# An antibody Fv against an excisionase family DNA-binding protein

The site on this Actinomycetes excisionase family DNA-binding protein poses a mixed chemical problem. Its strands and loops carry arginines and a histidine among hydrophobic side chains, while its helical portion presents an aspartate near aromatic rings. A binder must accommodate both signs of charge while covering the nonpolar surface around them.

Target sequence: MSDDIERLLTISDLSTMLGVPVDTLYGWRHRGEGPQGYRIGRHVRYRRAAVETWLAGRLDVRGG

Starting Fv: VH: QVQLVQSGAEVKKTGSSVKVSCKASGYNFNHYDVHWVRQAPGQALEWMGHFQLYKNKTKYNDKFKGRVTLTVDRSMSTAYMELSSLRSEDTAMYYCKTDWDDLEYWGQGTMVTVSS VL: DIVMTQSPDSLAVSLGERATINCKSSQSLLESKLKINLLTWYQQKPGQPPKLLIYWASTRASGVPDRFSGSGSGTDFTLTISSLQAEDVAVYYCQNDYSIALTFGQGTKVEIK

Backbone model:
């Protein structure tokens, strides 16, 4: 188990990190958008790496 | 301040039906499932079914053999549970609840008393 | 359906002493790929709806005091209150969170001796 080294983020953690309401994050999940996460029973978790990868892919065009 | 506010207590005769409402506020009703759970006096909690609002699907506890109907009114952000062919054994507190990841919210409960 | 069975049905414990509640499921609640037990514990006080206490068998919900702990795996689970407080007088339920059809144990009433 690498659980202590790789802590999974809650949807509330993600909301805080991104400055986006939890409901917006749920909307993204319903539409297959946003960072890739896990559903574990009724609970939702994210790997920090997945969130960072998703953020990297959303960098806007710098010439704009 | 998510709230689930249920309709008031009901006194019903055996063989009739009851419809309990659950009005949601403080969140996007269409994104989360609504569950219905009942509890007879002094007894365990019993899951009745759920309505998945995003998927627009229902699932029922087979124990009720089609006596339960779950519906929603999206414009009013309200979920409904209708239980037909009432028996004295259906006397219970009826709850709606919703959950979001690690959070959950319960209605205050609706007491339904069934007498002959 | 997954049948959840609790023991004991009631329990009287002195203030500051340990309370132990057991729960058995008729099928394993261990999610095999993630190795997470999908077992939830609820606390219910008179006149109130249930309150989420522990999920995944051993993870405390937000705001739940450290004296509450959960353990077990597969089909056998335990809720422990390490030092019972007056506010812990309640009925405790285990719940299957593995299947779509949620099922609950019959409850364990905890009282002050």
């Amino acid at each position: 188990m690498s659980d202590d080294i790789e802590r999974l983020l809650t949807i509330s953690d993600l909301s805080t990190m991104l400055g986006v309401p939890v409901d917006t994050l749920y909307g993204w999940r319903h539409r297959g958008e946003g960072p890739q996460g896990y559903r574990i029973g009724r609970h939702v978790r994210y790997r920090r790496a997945a969130v960072e990868t998703w953020l990297a892919g959303r960098l806007d065009v710098r010439g704009g | 301040q998510v709230q689930l506010v249920q309709s008031g207590a009901e006194v019903k005769k055996t063989g009739s039906s009851v419809k309990v409402s659950c009005k949601a506020s403080g969140y996007n009703f269409n994104h989360y499932d609504v569950h219905w759970v009942r509890q007879a006096p002094g007894q365990a909690l019993e899951w009745m079914g759920h309505f998945q609002l995003y998927k627009n699907k229902t699932k029922y506890n087979d124990k009720f053999k089609g006596r339960v109907t779950l519906t929603v009114d999206r414009s009013m952000s309200t979920a409904y549970m209708e239980l037909s062919s009432l028996r004295s054994e259906d006397t219970a507190m009826y709850y709606c609840k919703t959950d979001w990841d690690d959070l959950e919210y319960w209605g205050q409960g609706t007491m339904v008393t069934v007498s002959s | 359906d997954i049948v959840m069975t609790q023991s004991p049905d009631s329990l009287a414990v002195s203030l500051g002493e340990r309370a132990t509640i057991n729960c058995k499921s008729s099928q394993s609640l261990l999610e095999s790929k993630l190795k997470i037990n999908l077992l939830t514990w609820y606390q219910q006080k008179p006149g109130q709806p249930p309150k989420l206490l522990i999920y995944w068998a051993s993870t405390r919900a937000s705001g739940v005091p450290d004296r509450f702990s959960g353990s077990g795996s597969g089909t056998d689970f335990t809720l422990t209150i390490s030092s019972l407080q007056a506010e812990d007088v309640a009925v405790y339920y285990c719940q299957n969170d593995y299947s779509i059809a949620l099922t609950f144990g019959q409850g364990t009433k905890v009282e002050i001796k």

Every structure and binding effect described here is computed rather than measured. Numbering is sequential along each chain. Antibody residues are labeled heavy or light, and each variant is compared with the baseline, the best design up to that point.

## The heavy-chain loops

Heavy Y54K, in CDR-H2, is predicted to weaken binding. The original tyrosine rests against target H30, and a flexible, charged lysine may be a poor substitute for that ring. The variant cannot be placed reliably on the target, so its contacts are unknown.

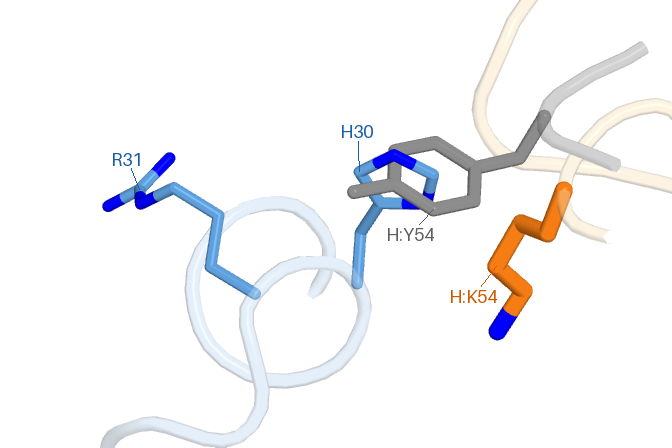
Heavy Y54K near target H30 and R31, with the old side chain in gray, the new one in orange and target residues in blue. The close-ups each come from a single predicted structure, whose polar contacts are dashed; the description keeps to bonds found in a majority of the models.

Heavy W100R + E104T, both in CDR-H3, greatly underperforms in silico. In the baseline, the tryptophan lies against target Y26 and the glutamate forms a salt bridge with target R42. Threonine cannot supply that charge pairing, but the modelled complex is uncertain and the two effects cannot be separated.

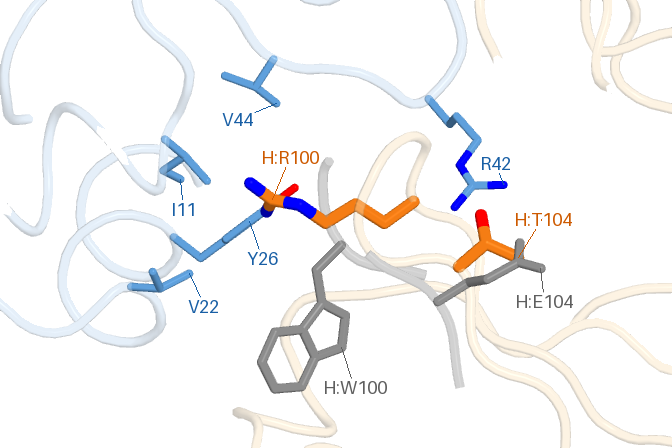
Heavy W100R + E104T, overlaid on the baseline pose, with target I11, V22, Y26, R42 and V44.

With heavy D102S, predicted binding is sharply reduced. This CDR-H3 aspartate hydrogen-bonds to target H43 and pairs with target R45. No dependable pose emerges for serine, whose short, neutral side chain probably cannot replace the carboxylate.

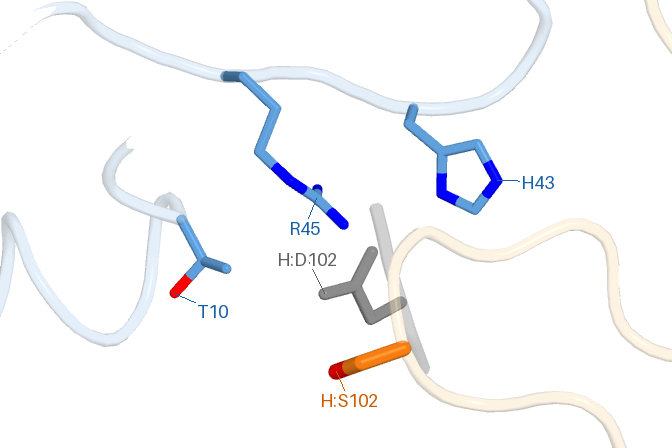
Heavy D102S beside target T10, H43 and R45.

## The surface around target R42, H43 and R45

The framework edit light Y55M is predicted to diminish binding. Tyrosine lays its ring against target H43 and hydrogen-bonds to target R45. Methionine has neither ring nor hydroxyl, a plausible explanation, although its placement is unresolved.

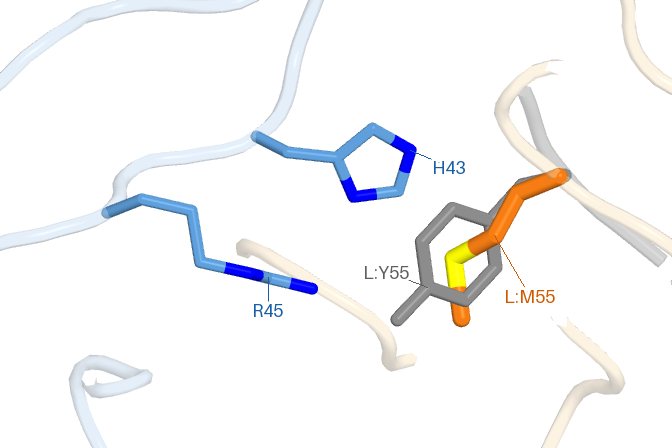
Light Y55M with target H43 and R45.

Heavy D101K + light L38P is predicted to be strongly deleterious. Heavy D101, in CDR-H3, hydrogen-bonds to the backbone of target I11 and V44 and forms a salt bridge with target R45. Light L38, in CDR-L1, covers target I40 and G41. Charge reversal or a proline-distorted loop could each be responsible, and the uncertain structure does not distinguish them.

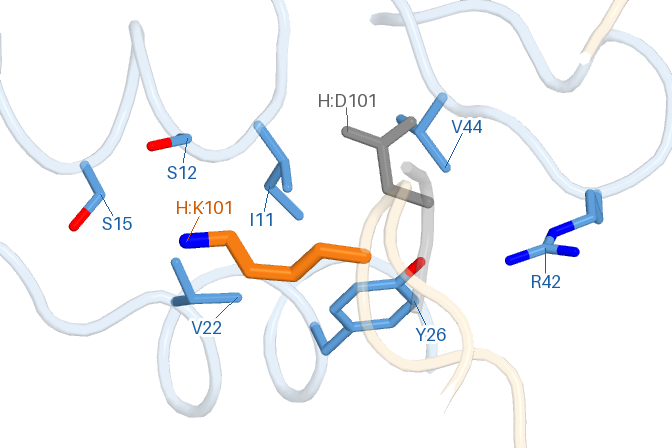
Heavy D101K, superimposed on the baseline pose, among target I11, S12, V22, Y26, R42 and V44.

Light D97Y, in CDR-L3, is predicted to weaken binding severely. The aspartate only grazes target G41, R42 and H43, and the variant has no reliable pose, so contacts do not explain the size of the effect. Lost negative charge near target R42 and added bulk are both possibilities.

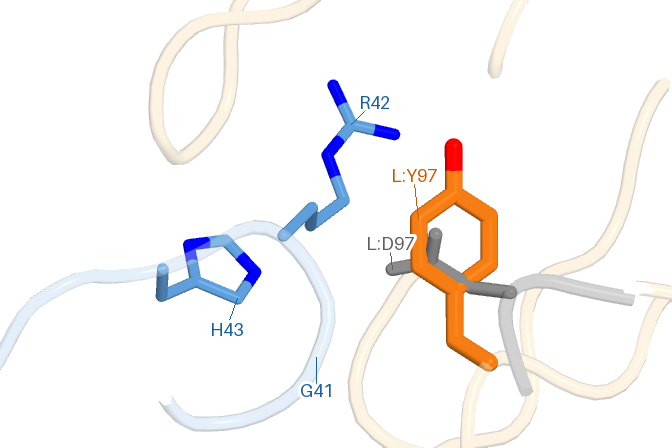
Light D97Y next to target G41, R42 and H43.

For heavy Y54F + D102Y, predicted binding is greatly reduced. Phenylalanine keeps a ring at the position facing target H30, whereas tyrosine removes the charge that pairs with target R45. The earlier serine result makes heavy D102Y the likelier cause, but neither edit is isolated and the binding geometry is unresolved.

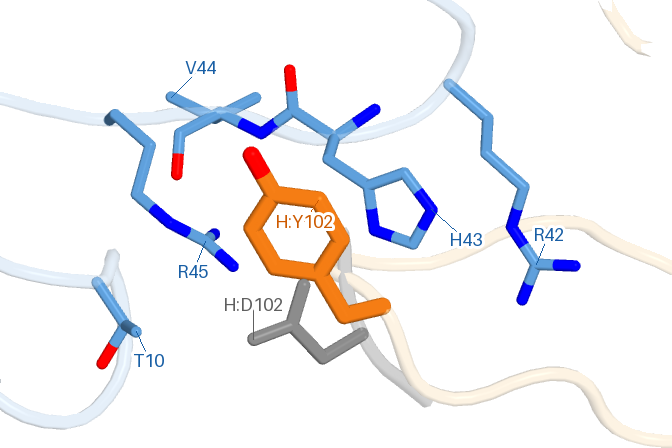
Heavy D102Y, laid onto the baseline pose, with target T10, R42, H43, V44 and R45.

Heavy Y54I + light D97L underperforms by a wide margin in silico. Aliphatic side chains replace both the ring against target H30 and the acid near target R42. The prediction yields no trustworthy arrangement, and either edit may contribute.

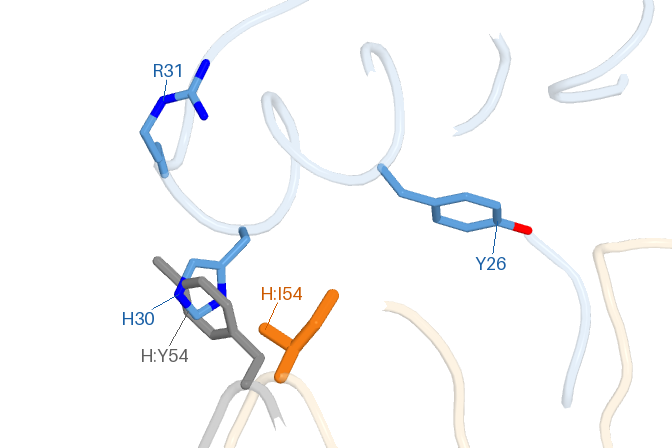
Heavy Y54I near target Y26, H30 and R31.

Light Y55N is predicted to diminish binding substantially. Asparagine can form hydrogen bonds, but it is probably too short to cover target H43 and reach target R45 as tyrosine does. Its actual contacts cannot be assigned.

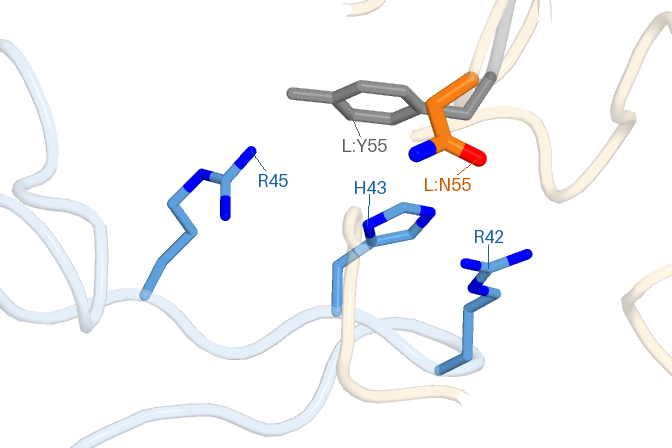
Light Y55N, overlaid on the baseline pose, beside target R42, H43 and R45.

Heavy E104W, on its own, is predicted to be highly deleterious. A large neutral ring replaces the glutamate that lies against target R42 and offsets its charge. Loss of this salt bridge is a reasonable inference, though the variant does not settle into a credible pose.

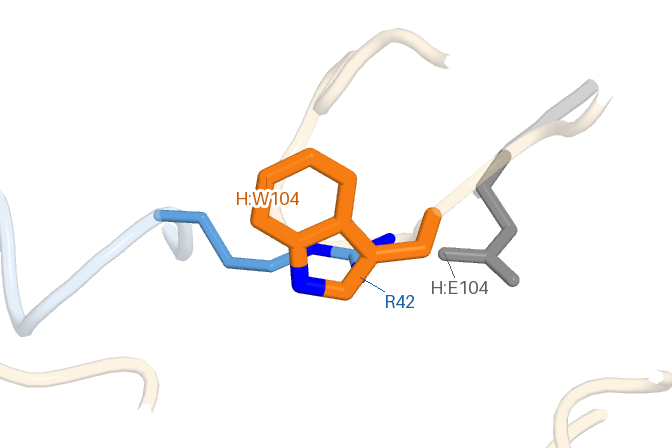
Heavy E104W, superimposed on the baseline pose, with target R42.

## The helical face and the hydrophobic rim

With heavy Y32K, in CDR-H1, predicted binding is reduced. Lysine still contacts target Y26 but loses the tyrosine's hydrogen bond to target D23, and no salt bridge takes its place. Nearby, heavy H31 gains packing on target D23 and G27, while heavy D101 loses its packing on target V44. These mixed changes identify no single cause.

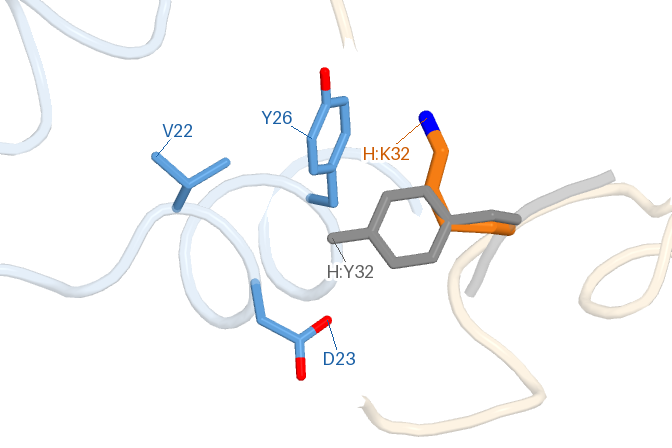
Heavy Y32K with target V22, D23 and Y26.

Heavy Y54R + light Y55F is predicted to weaken binding markedly. Arginine puts a positive charge at the position facing target H30, as lysine did, and phenylalanine lacks the hydroxyl that bonds to target R45. The complex is poorly defined, and the pairing leaves the value of that hydroxyl alone unknown.

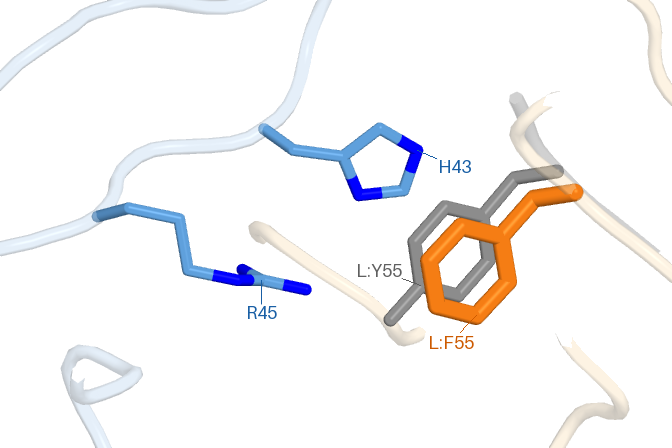
Light Y55F beside target H43 and R45.

Heavy H31Y + light L34F, in CDR-H1 and CDR-L1, is predicted to boost binding. At heavy 31, tyrosine gives up the histidine's hydrogen bond to target D23, keeps the backbone hydrogen bond to target H30, and spreads across target D23, Y26, G27 and H30. At light 34, phenylalanine extends the leucine's contact with target I40 to target Y38.

Elsewhere, heavy W100 gains contact with target V22, and heavy D101 lets go of target H43 and V44. Broader aromatic coverage plausibly outweighs the losses, although neither edit can be credited alone. Both enter the baseline.

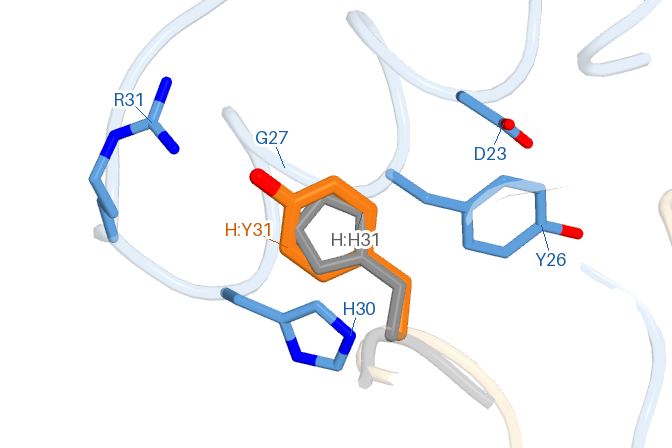
Heavy H31Y against target D23, Y26, G27, H30 and R31.

Heavy Y32V leaves predicted binding essentially unchanged. Valine makes no persistent target contact, surrendering the hydrogen bond to target D23 and the packing on target D23 and Y26. New contacts from heavy W100 to target Y26 and heavy D101 to target V22 may compensate. This tolerance suggests that the missing hydrogen bond alone does not explain the lysine result. The baseline keeps tyrosine.

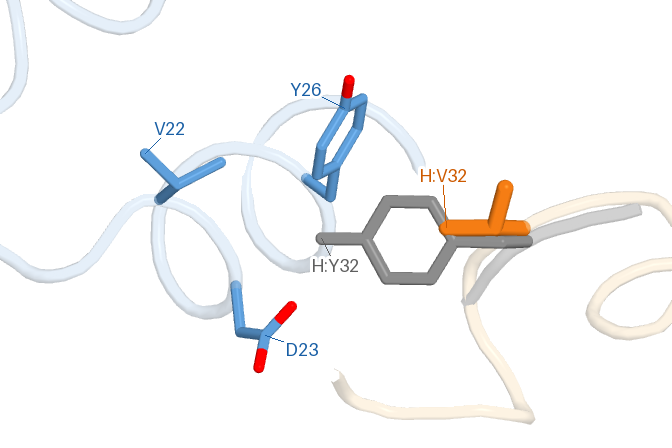
Heavy Y32V near target V22, D23 and Y26.

## The charged groups facing CDR-H3 and CDR-H1

Heavy E104W, now made on the updated baseline, greatly underperforms in silico. Tryptophan packs against target H43, but the salt bridge to target R42 is gone, and heavy W100 loses a hydrogen bond to target D23. Heavy D101 regains bonds to target V44 and R45, apparently without making up the deficit. Both tests of this edit suggest that an acid suits the position better than a large ring.

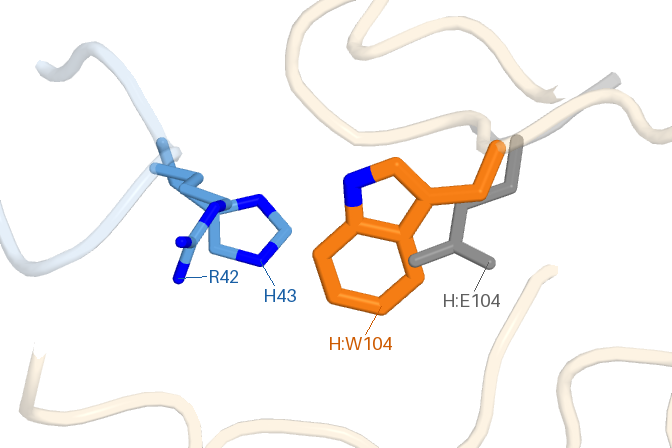
Heavy E104W with target R42 and H43.

Heavy W100R, as a single edit, is predicted to strengthen binding. In the current baseline, tryptophan touches target V22 and hydrogen-bonds to target D23. Arginine retains the former contact and turns the latter into a salt bridge, so charge complementarity is the likely benefit. The edit is carried forward. This casts suspicion on heavy E104T in the earlier pair, although the baseline has also changed since then.

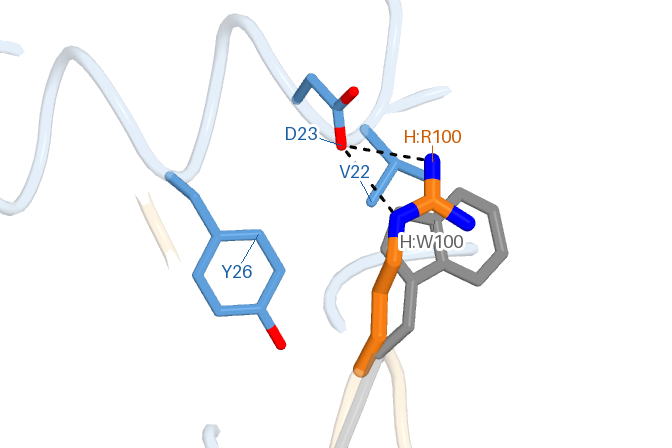
Heavy W100R beside target V22, D23 and Y26.

Heavy Y32H is predicted to be neutral. Histidine preserves the hydrogen bond to target D23 and the contact with target Y26, which may explain the tolerance. Packing on target D23 is lost, as is a hydrogen bond from light Q95 to target R42. The baseline again keeps tyrosine.

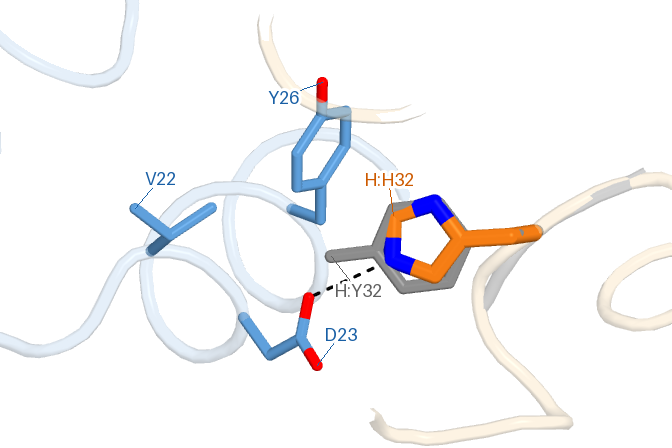
Heavy Y32H with target V22, D23 and Y26.

## The interface as a whole

The best design combines heavy H31Y + heavy W100R + light L34F. It far outperforms the starting Fv in silico, and its interface is predicted with moderate confidence.

Final Fv: VH: QVQLVQSGAEVKKTGSSVKVSCKASGYNFNYYDVHWVRQAPGQALEWMGHFQLYKNKTKYNDKFKGRVTLTVDRSMSTAYMELSSLRSEDTAMYYCKTDRDDLEYWGQGTMVTVSS VL: DIVMTQSPDSLAVSLGERATINCKSSQSLLESKFKINLLTWYQQKPGQPPKLLIYWASTRASGVPDRFSGSGSGTDFTLTISSLQAEDVAVYYCQNDYSIALTFGQGTKVEIK

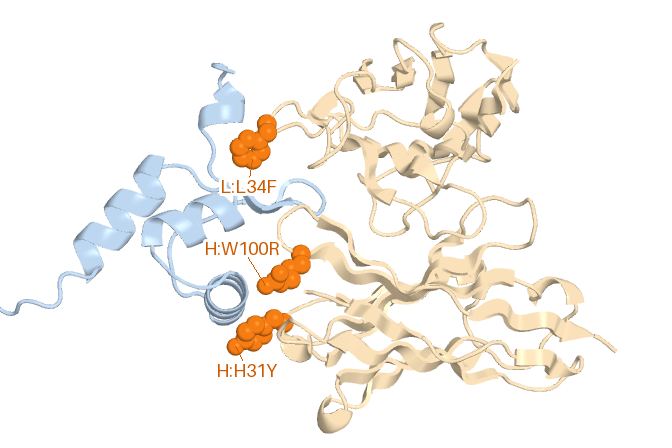
The final complex, with the target in pale blue, the binder in pale orange and the side chains that differ from the start as orange spheres.

The predictions favor acids facing the target's basic surface. Heavy D102 engages target H43 and R45, while heavy E104 and light D97 both form salt bridges with target R42 in the final model. Heavy D101 lies against target I11, S12 and V22, though its only replacement came with another edit. Opposite target D23, the favored residue is arginine at heavy 100, which pairs with the acid while touching target V22.

Around these charges, the models favor aromatic rings: heavy Y31 along the helix, heavy Y54 on target H30, light Y55 on target H43 and R45, and light F34 on target Y38 and I40. The support for heavy Y31 and light F34 is joint, and light W56, also on target I40, is untested. Heavy 32 is more permissive, accepting valine or histidine.

The predictions argue against neutralizing heavy D102, heavy E104 or light D97, replacing light Y55 with a nonaromatic side chain, or placing lysine at heavy 32 or heavy 54.